Biochemist: The target is a DUF2513 domain-containing protein from Pseudomonas, possibly just one domain of it: MKRNIEFAVRLLGFIERNDHEGIGLYREELRQLFENDPISEEVPEDQTWVVVDYHLRLLETAGFVAREADIDGKIGEDNFELTWAGHEYFENNAPSGPVGDLKVRFL

The starting binder is a nanobody, numbered sequentially along its chain: QVQLVESGGGLVQPRGSLRLSCAASGFTSSILRMSWYRQAPGKEREMVSTIALAIDKPNYSDSVKGRFTISRDNAKNTVYLHMNSLKPEDTAVYYCNAIGNNSFPWGQGTQVTVSS

Folding the sequences together gives this model.
Amino acid sequence: MKRNIEFAVRLLGFIERNDHEGIGLYREELRQLFENDPISEEVPEDQTWVVVDYHLRLLETAGFVAREADIDGKIGEDNFELTWAGHEYFENNAPSGPVGDLKVRFL
Amino acid sequence: QVQLVESGGGLVQPRGSLRLSCAASGFTSSILRMSWYRQAPGKEREMVSTIALAIDKPNYSDSVKGRFTISRDNAKNTVYLHMNSLKPEDTAVYYCNAIGNNSFPWGQGTQVTVSS
């Protein structure tokens, strides 16, 4: 599976926009956000979760998100918070404007 | 139009109980998360409880753990805050918030007053 920078940046944006309490977002919430976002039209419907999970792993290994496993080991209930580096990467690579406007921040 | 309507607030004695309701309408997509916040006079608004709807996973602030319970009714897009063992410190306006439909709407609030 190829790394897609646009998908990675969109996932960082979901966390930044929706983590109002600073408690992170769950894998299932990120999957739902991706499925409901126009960007998911670039992915076959039956591959959406595989693509999300792949990119979440890449973001973790890059140090852009911190993953916390669910205490009971429930799949999809693990949690992702942006790291400092994740915030910086998103700010330097995010598109400007509405969801349908894919303009990228200057880097 | 996205709307959140809180209800169930009132005057209650210490150690009493109340159930708050928040009904959501006007969302065109699934709601991601619903939350209760509160604001006492002269204080900043603070998170009380939240529920991640995709997985039915609640979270609570330390000040309400063990006393408050968040629950939901999927058929009505409604969440409840069951408040038990109420204290004077719980006196506040309670606000509902939702994440969904690319917006973060707030309700108008419902007053909870705990005094003898």
């Amino acid at each position: 599976m190829k790394r897609n920078i646009e998908f990675a940046v969109r996932l960082l944006g979901f966390i930044e926009r929706n983590d109002h309490e600073g408690i992170g977002l769950y894998r299932e919430e990120l999957r739902q956000l991706f499925e409901n976002d126009p960007i998911s039209e670039e992915v076959p419907e039956d591959q959406t979760w595989v693509v999300v999970d792949y990119h979440l792993r890449l973001l973790e290994t890059a140090g852009f998100v911190a993953r916390e496993a669910d205490i009971d080991g429930k799949i999809g209930e693990d949690n992702f918070e942006l790291t400092w580096a994740g915030h910086e990467y998103f700010e330097n690579n995010a598109p400007s404007g509405p969801v349908g406007d894919l303009k990228v921040r200057f880097l | 139009q996205v709307q959140l309507v809180e209800s169930g607030g009132g005057l209650v004695q210490p150690r009493g109980s109340l159930r708050l309701s928040c009904a959501a309408s006007g969302f065109t997509s699934s709601i991601l998360r619903m939350s209760w916040y509160r604001q006492a006079p002269g204080k900043e608004r603070e998170m009380v409880s939240t529920i991640a709807l995709a997985i039915d996973k609640p979270n609570y602030s330390d000040s309400v753990k063990g006393r408050f319970t968040i629950s939901r009714d999927n058929a009505k897009n409604t969440v409840y805050l069951h408040m038990n063992s109420l204290k004077p410190e719980d006196t506040a306006v309670y606000y509902c918030n939702a994440i969904g439909n690319n917006s973060f709407p707030w309700g108008q609030g419902t007053q909870v007053t705990v005094s003898s």

How does it sit?

Structural biologist: Against a largely acidic patch of helices and loops. In CDR1, Leu32 rests on the target's helical Asn18, Glu29, Gln32 and Leu33, while Arg33 reaches toward its Glu21 and Glu29. CDR2 gathers around the target's Tyr26, CDR3 meets its Arg17, Asn18 and His20, and framework Tyr37 and Met47 touch its Glu21. However believable they look, all structures and binding effects here are computed, not measured.

Biochemist: Taking this as the reference, what do Arg33→Asn, Ala52→Pro and Ile55→His do together?

Structural biologist: Arg33 forms salt bridges with the target's Glu21 and Glu29, touches Ile23 and hydrogen-bonds to the Gly24 backbone. In CDR2, Ala52 meets the target's Tyr26 and Glu29, and Ile55 its Tyr26, Glu28 and Glu77. The mutant is predicted to bind far worse, with no reliable placement. Losing a positive charge among carboxylates may contribute.

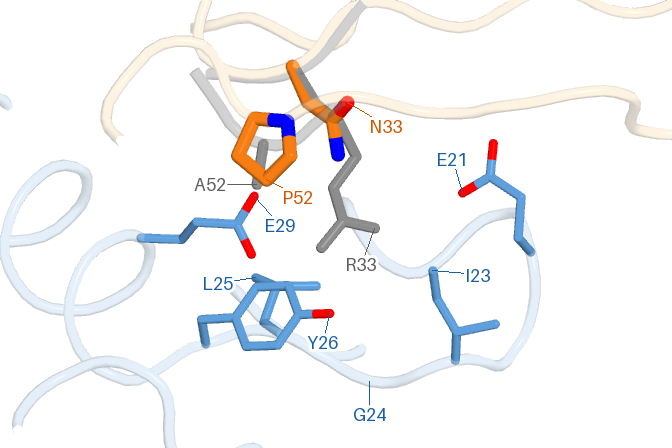
Arg33→Asn and Ala52→Pro overlaid on the reference pose near the target's Glu21, Tyr26 and Glu29, with old side chains gray, new ones orange and target residues blue. In every panel, a dashed line is a polar contact in that particular model; the text counts only contacts that most of the models share.

Biochemist: What about Leu32→Lys, Ala54→Leu and Ile55→Trp?

Structural biologist: Leu32 lies on the helical patch, Ala54 grazes the target's Glu28 and Gln32, and Ile55 leans on its Tyr26. The modelled interaction gets much weaker, and the pose is uncertain. A charge beside the target's Leu33 or extra bulk in CDR2 could be responsible.

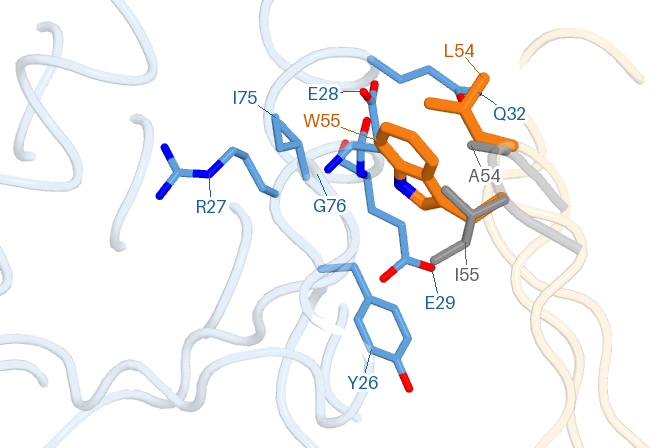
Ile55→Trp and Ala54→Leu overlaid on the reference pose near the target's Tyr26, Glu28 and Gln32.

Biochemist: Arg33→Glu with Ser35→Arg reverses the charge facing the target's glutamates and adds an arginine where serine only brushes its Glu21. Does that work?

Structural biologist: The pair is computed to be highly unfavorable, leaving no trustworthy pose. Glu33 probably repels those glutamates, and Arg35 apparently cannot compensate.

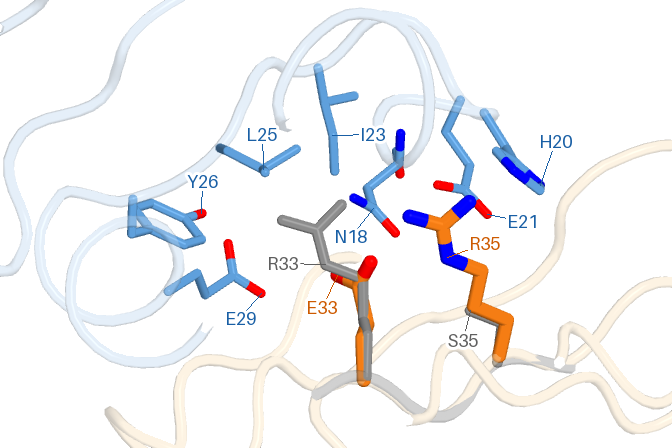
Arg33→Glu and Ser35→Arg overlaid on the reference pose near the target's Glu21 and Glu29.

Biochemist: And Ser29→Gly with Ile99→Trp?

Structural biologist: Ser29 in CDR1 has no lasting target contact, and Ile99 in CDR3 touches only the target's Asn18. This mutant is predicted to bind better and becomes the reference. Trp99 spreads across the target's Asn18, Asp19, His20, Glu21, Ile23 and Leu25. The pose shifts: Arg33 gains the target's Tyr26, Arg33 and Met47 give up its Glu21, and Ala52 leaves its Glu29. Gly29 stays clear, so the broad indole covering that loop is the likelier cause.

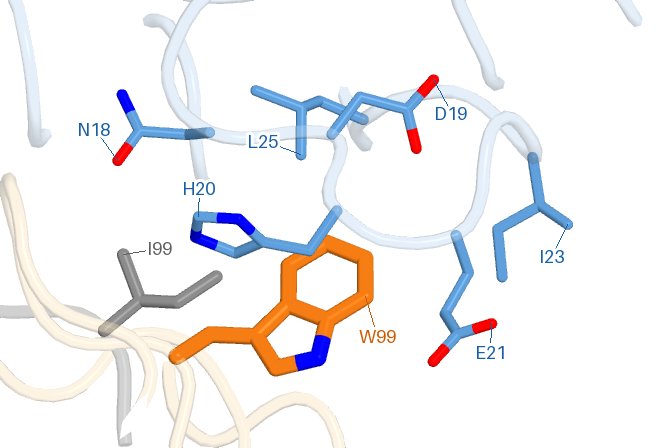
Ile99→Trp beside the target's Asn18, Asp19, His20, Glu21, Ile23 and Leu25.

Biochemist: How do Ala52→Gly, Lys57→Tyr and Trp99→Thr fare?

Structural biologist: Ala52 and Lys57 touch the target's Tyr26, Lys57 also pairs with its Asp70 and Glu77, and Trp99 covers the His20 loop. Predicted binding is much worse, without a dependable pose. Threonine cannot span what tryptophan does, though the lost lysine charge may matter too.

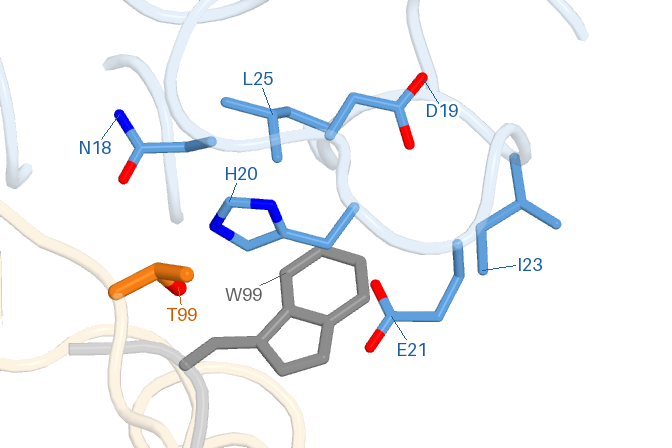
Trp99→Thr near the target's Asn18, His20, Glu21 and Ile23.

Biochemist: In CDR3, Gly100 skims the target's Asn18 and His20, and Asn102 its Arg17 and Asn18. What happens with Gly100→Ala and Asn102→Gly?

Structural biologist: The modelled interaction gets stronger, and both are carried forward. Ala100 has no persistent contact, but the Gly102 backbone hydrogen-bonds to the target's Asn18. Elsewhere, Ala54 gains the target's Glu29 and Trp99 loses its Leu25. Glycine's flexibility may let the loop turn into that hydrogen bond.

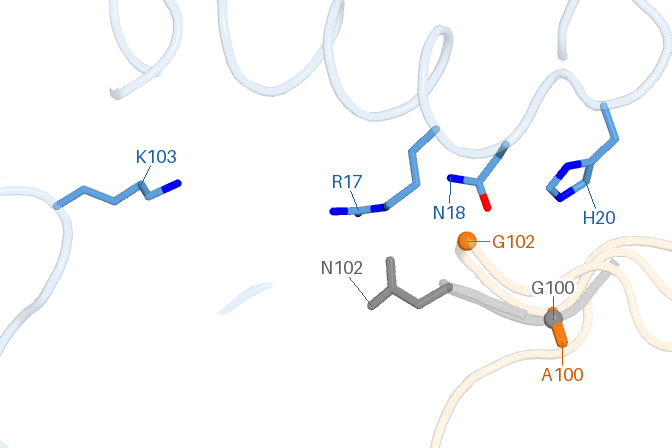
Asn102→Gly and Gly100→Ala near the target's Arg17, Asn18 and His20.

Biochemist: Then Gly102→Asp, at that hydrogen bond, with Phe104→Ala, where the ring contacts the target's His20?

Structural biologist: That combination is computed to be unfavorable. Asp102 forms a salt bridge with the target's Arg17, but the backbone bond to Asn18 disappears. Ala104 still meets His20, presumably with less surface. The new charge pair seems not to repay those losses.

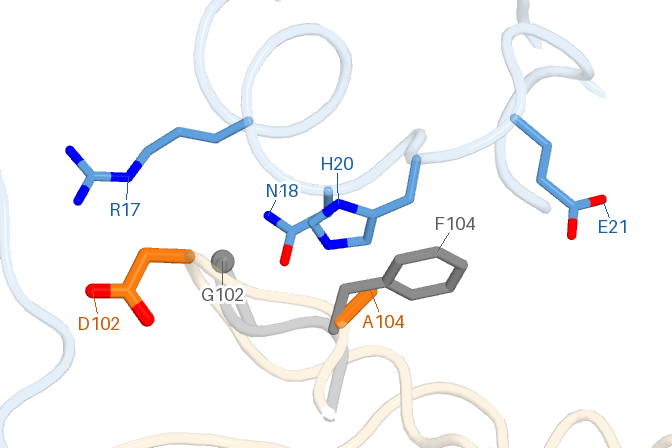
Gly102→Asp and Phe104→Ala near the target's Arg17, Asn18 and His20.

Biochemist: What about Arg33→Ile and Ile55→Met?

Structural biologist: Arg33 now engages the target's Gly24 backbone, Tyr26 and Glu29, while Ile55 touches its Tyr26, Glu28 and Glu77. The mutant is predicted to bind far worse and has no convincing pose. Isoleucine offers neither charge nor a side-chain hydrogen-bond donor, a likely problem; methionine's share is unclear.

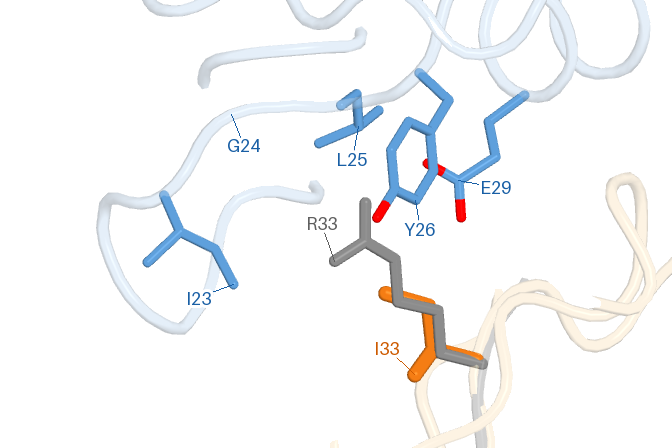
Arg33→Ile overlaid on the reference pose near the target's Gly24, Tyr26 and Glu29.

Biochemist: Ser30 in CDR1 hydrogen-bonds to the target's Asn36. Suppose Ser30→Thr comes with Arg33→Phe, putting a ring by the target's Tyr26?

Structural biologist: The modelled interaction weakens sharply, and the placement is unreliable. Threonine keeps a hydroxyl, so suspicion falls on phenylalanine, which cannot replace arginine's polar bonds.

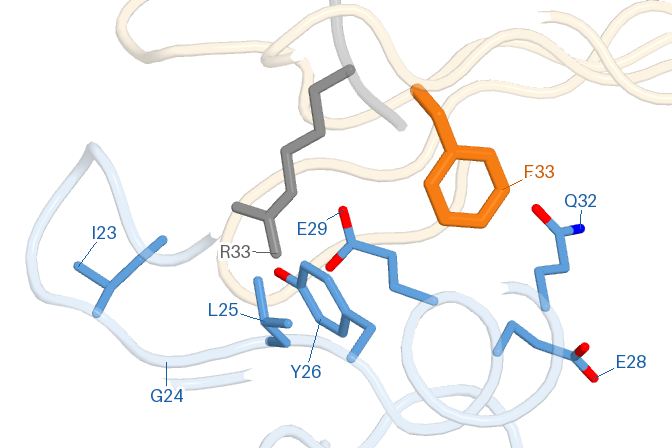
Arg33→Phe near the target's Gly24, Tyr26 and Glu29.

Biochemist: And Leu32→Ala, Trp99→Asn and Gly102→Thr?

Structural biologist: All three old residues meet the target's Asn18, with Leu32 also on its Leu33 and Trp99 along its loop. The set is computed to be very unfavorable. The binder moves: Ala32 touches the target's Leu102, Asn99 touches its His20 and hydrogen-bonds to Glu21, and Thr102 loses contact. Arg33 finds salt bridges to the target's Asp19 and Glu21, but these probably cannot replace the lost packing.

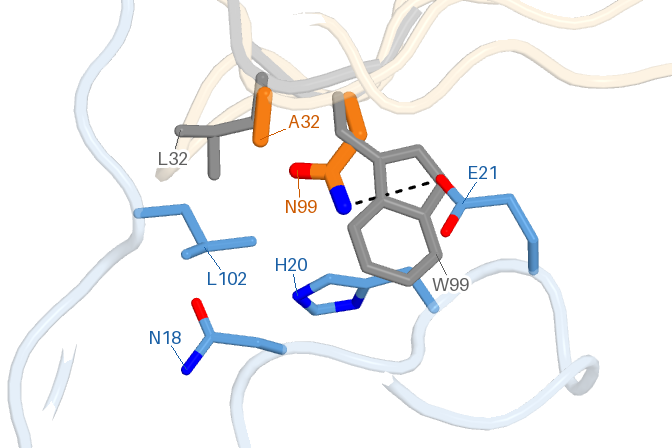
Trp99→Asn and Leu32→Ala, with the reference overlaid on the new pose, near the target's Asn18, His20, Glu21 and Leu102.

Biochemist: What of Ser30→Ala, Arg33→Asn and Ser103→Thr?

Structural biologist: Ser30 bonds to the target's Asn36, Arg33 to its Gly24 and Glu29, and the backbone of Ser103 in CDR3 to its His20. Binding is predicted to be far worse, with no settled pose. Asparagine is neutral and probably too short to do arginine's job, although the other mutations may contribute.

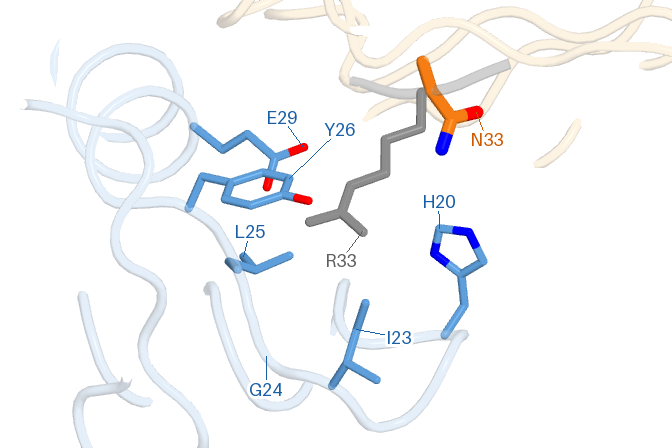
Arg33→Asn near the target's Gly24, Tyr26 and Glu29.

Biochemist: Leu32→Ile alone, where leucine now contacts the target's Asn18 and Leu33?

Structural biologist: The modelled interaction is essentially unchanged, so the reference keeps leucine. Ile32 retains both contacts and adds the target's Glu29. Either hydrophobic shape seems to fit.

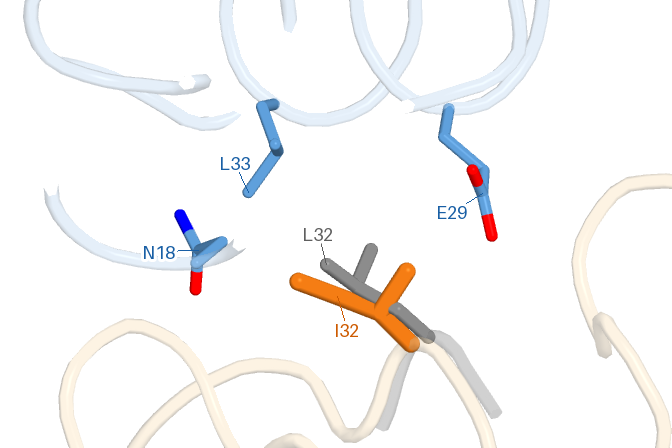
Leu32→Ile beside the target's Asn18, Glu29 and Leu33.

Biochemist: Ser30→Ile alone removes the hydroxyl that bonds to the target's Asn36. How does that come out?

Structural biologist: It is computed to be favorable and joins the reference. Ile30 lies against the target's Gln32, Leu33 and Asn36, and Leu32 regains its Glu29. Covering this helix face is apparently worth more than the hydrogen bond, which water could also supply.

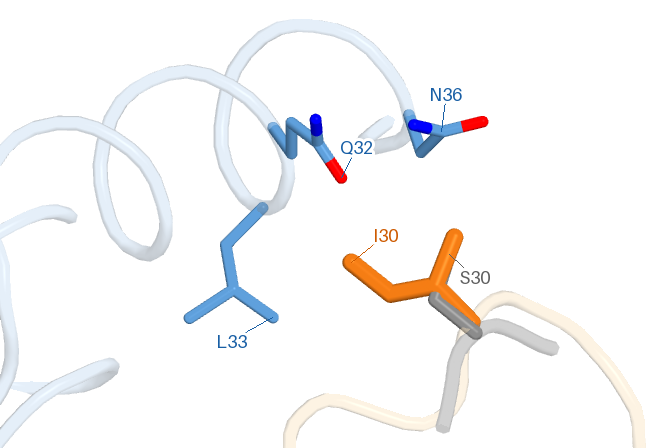
Ser30→Ile beside the target's Gln32, Leu33 and Asn36.

Biochemist: What follows from Ala52→Val, Pro58→Thr and Asn101→Asp?

Structural biologist: Ala52 touches the target's Tyr26, and Pro58 in CDR2 has no regular partner. Asn101 in CDR3 contacts the target's Leu33 and bonds through its backbone to Asn18. The mutant is predicted to bind better, making it the reference. Asp101 keeps those contacts and adds a salt bridge to the target's Arg17 and another hydrogen bond to Asn18. Val52 also reaches the target's Glu29, Thr58 stays uninvolved, and Lys57 loses the Asp70 salt bridge but touches Tyr26. Charge pairing and fuller packing could both help.

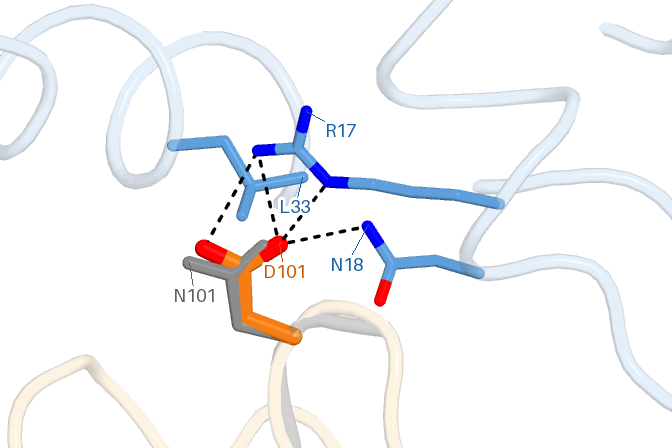
Asn101→Asp beside the target's Arg17, Asn18 and Leu33.

Biochemist: And Arg33→His by itself, at the contact with the target's Gly24, Tyr26 and Glu29?

Structural biologist: The modelled interaction gets far weaker. His33 hydrogen-bonds to Glu29, but the salt bridge and the Gly24 and Tyr26 contacts are gone. This isolates position 33: shorter, mostly neutral histidine seems to lack the reach and charge needed there.

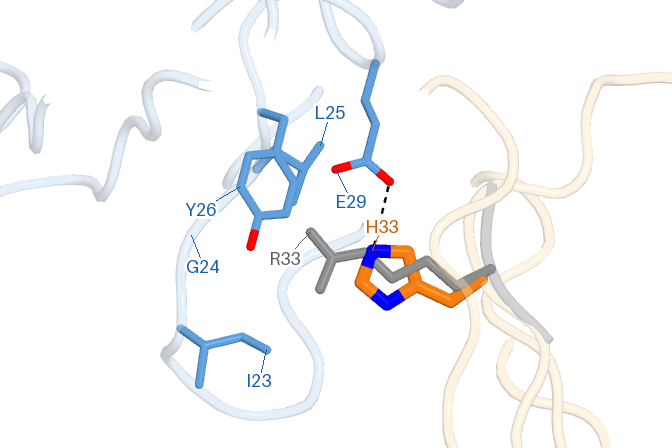
Arg33→His near the target's Gly24, Tyr26 and Glu29.

Biochemist: Ile55 and Lys57 both touch the target's Tyr26, and Ile55 also meets its Glu28 and Glu77. What about Ile55→Phe with Lys57→Asn?

Structural biologist: Predicted binding is worse. Phe55 keeps the same partners, Asn57 only grazes Tyr26 and Glu77, and Ala54 loses the target's Glu29. Removing a long, positive side chain near acidic loops may explain it, but phenylalanine isn't cleared.

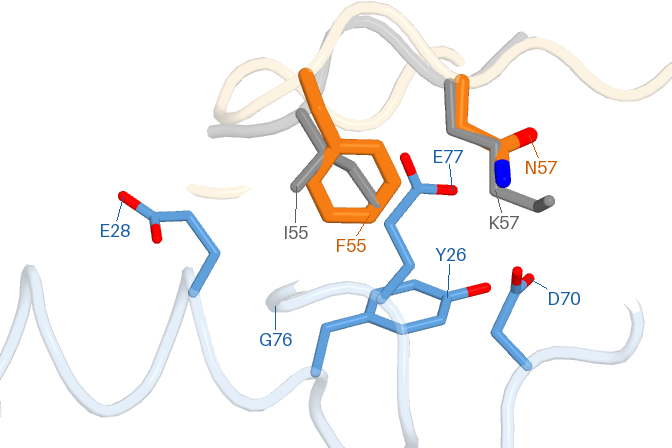
Ile55→Phe and Lys57→Asn near the target's Tyr26, Glu28 and Glu77.

Biochemist: Ile55→Arg puts a charge by those same glutamates, and Gly102→Ser adds a side chain at the bond to the target's Asn18. Together?

Structural biologist: They are computed to be strongly unfavorable. Arg55 forms salt bridges with the target's Glu28 and Glu77 but leaves Tyr26. Ser102 keeps its backbone bond and touches the target's Arg17, while Asp101 loses its own backbone bond to Asn18. Perhaps surface salt bridges cannot offset lost packing and a disturbed CDR3.

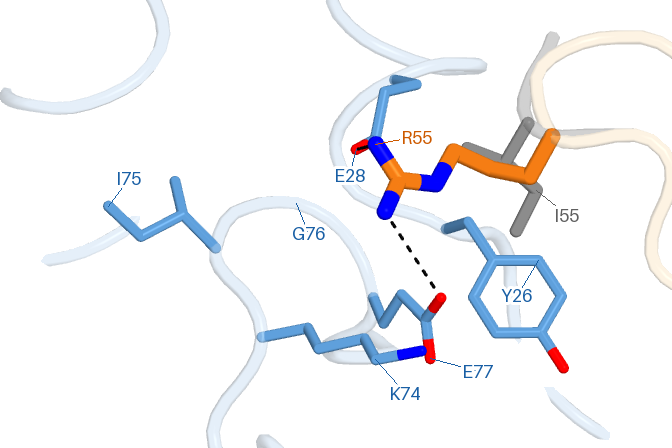
Ile55→Arg near the target's Tyr26, Glu28 and Glu77.

Biochemist: And Arg33→Met with Val52→Trp, where both old residues contact the target's Tyr26 and Glu29?

Structural biologist: The mutant is predicted to bind much worse, and no pose is credible. Methionine is long but uncharged, and tryptophan may crowd a space that suits valine.

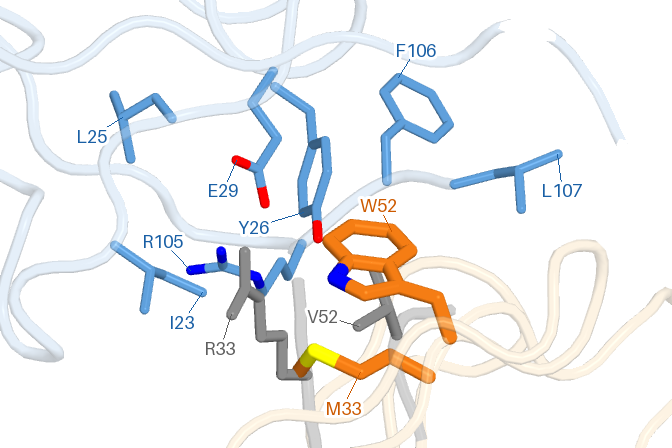
Val52→Trp and Arg33→Met near the target's Ile23, Tyr26 and Glu29.

Biochemist: Which design is best overall?

Structural biologist: The one carrying Ser29→Gly, Ser30→Ile, Ala52→Val, Pro58→Thr, Ile99→Trp, Gly100→Ala, Asn101→Asp and Asn102→Gly. It is predicted to bind far better than the start, with a confidently modelled interface: QVQLVESGGGLVQPRGSLRLSCAASGFTGIILRMSWYRQAPGKEREMVSTIVLAIDKTNYSDSVKGRFTISRDNAKNTVYLHMNSLKPEDTAVYYCNAWADGSFPWGQGTQVTVSS

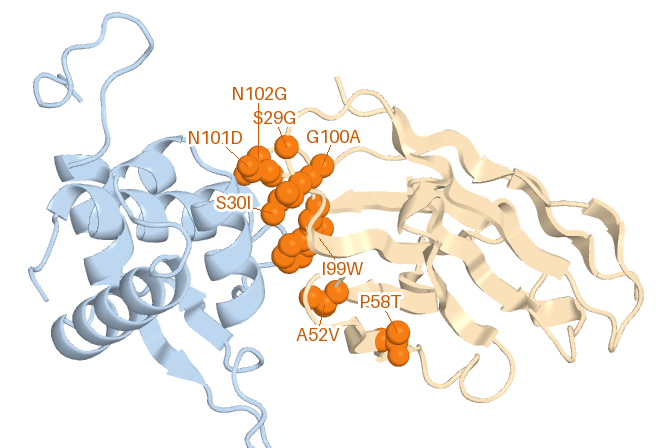
The final complex, with the target pale blue, the binder pale orange and side chains that differ from the start as orange spheres.

Biochemist: So what does this target want from a binder?

Structural biologist: Most clearly, the predictions favor arginine at binder position 33, linking the target's Gly24 backbone, Tyr26 and Glu29. They also favor isoleucine at 30 and leucine or isoleucine at 32, against the helix bearing the target's Leu33.

Evidence from combined mutations is less certain. It points to tryptophan at 99 across the target's His20 loop, aspartate at 101 facing its Arg17, and glycine at 102 for a backbone bond to its Asn18. Around the target's Tyr26, it supports Val52, Ile55 and Lys57. Binder Tyr37 keeps its hydrogen bond to the target's Glu21, while Ser103 and Phe104 meet its His20.

The predictions discourage replacing Arg33, shrinking Trp99, crowding CDR2, or trading packing and backbone bonds for new salt bridges, even on this acidic surface.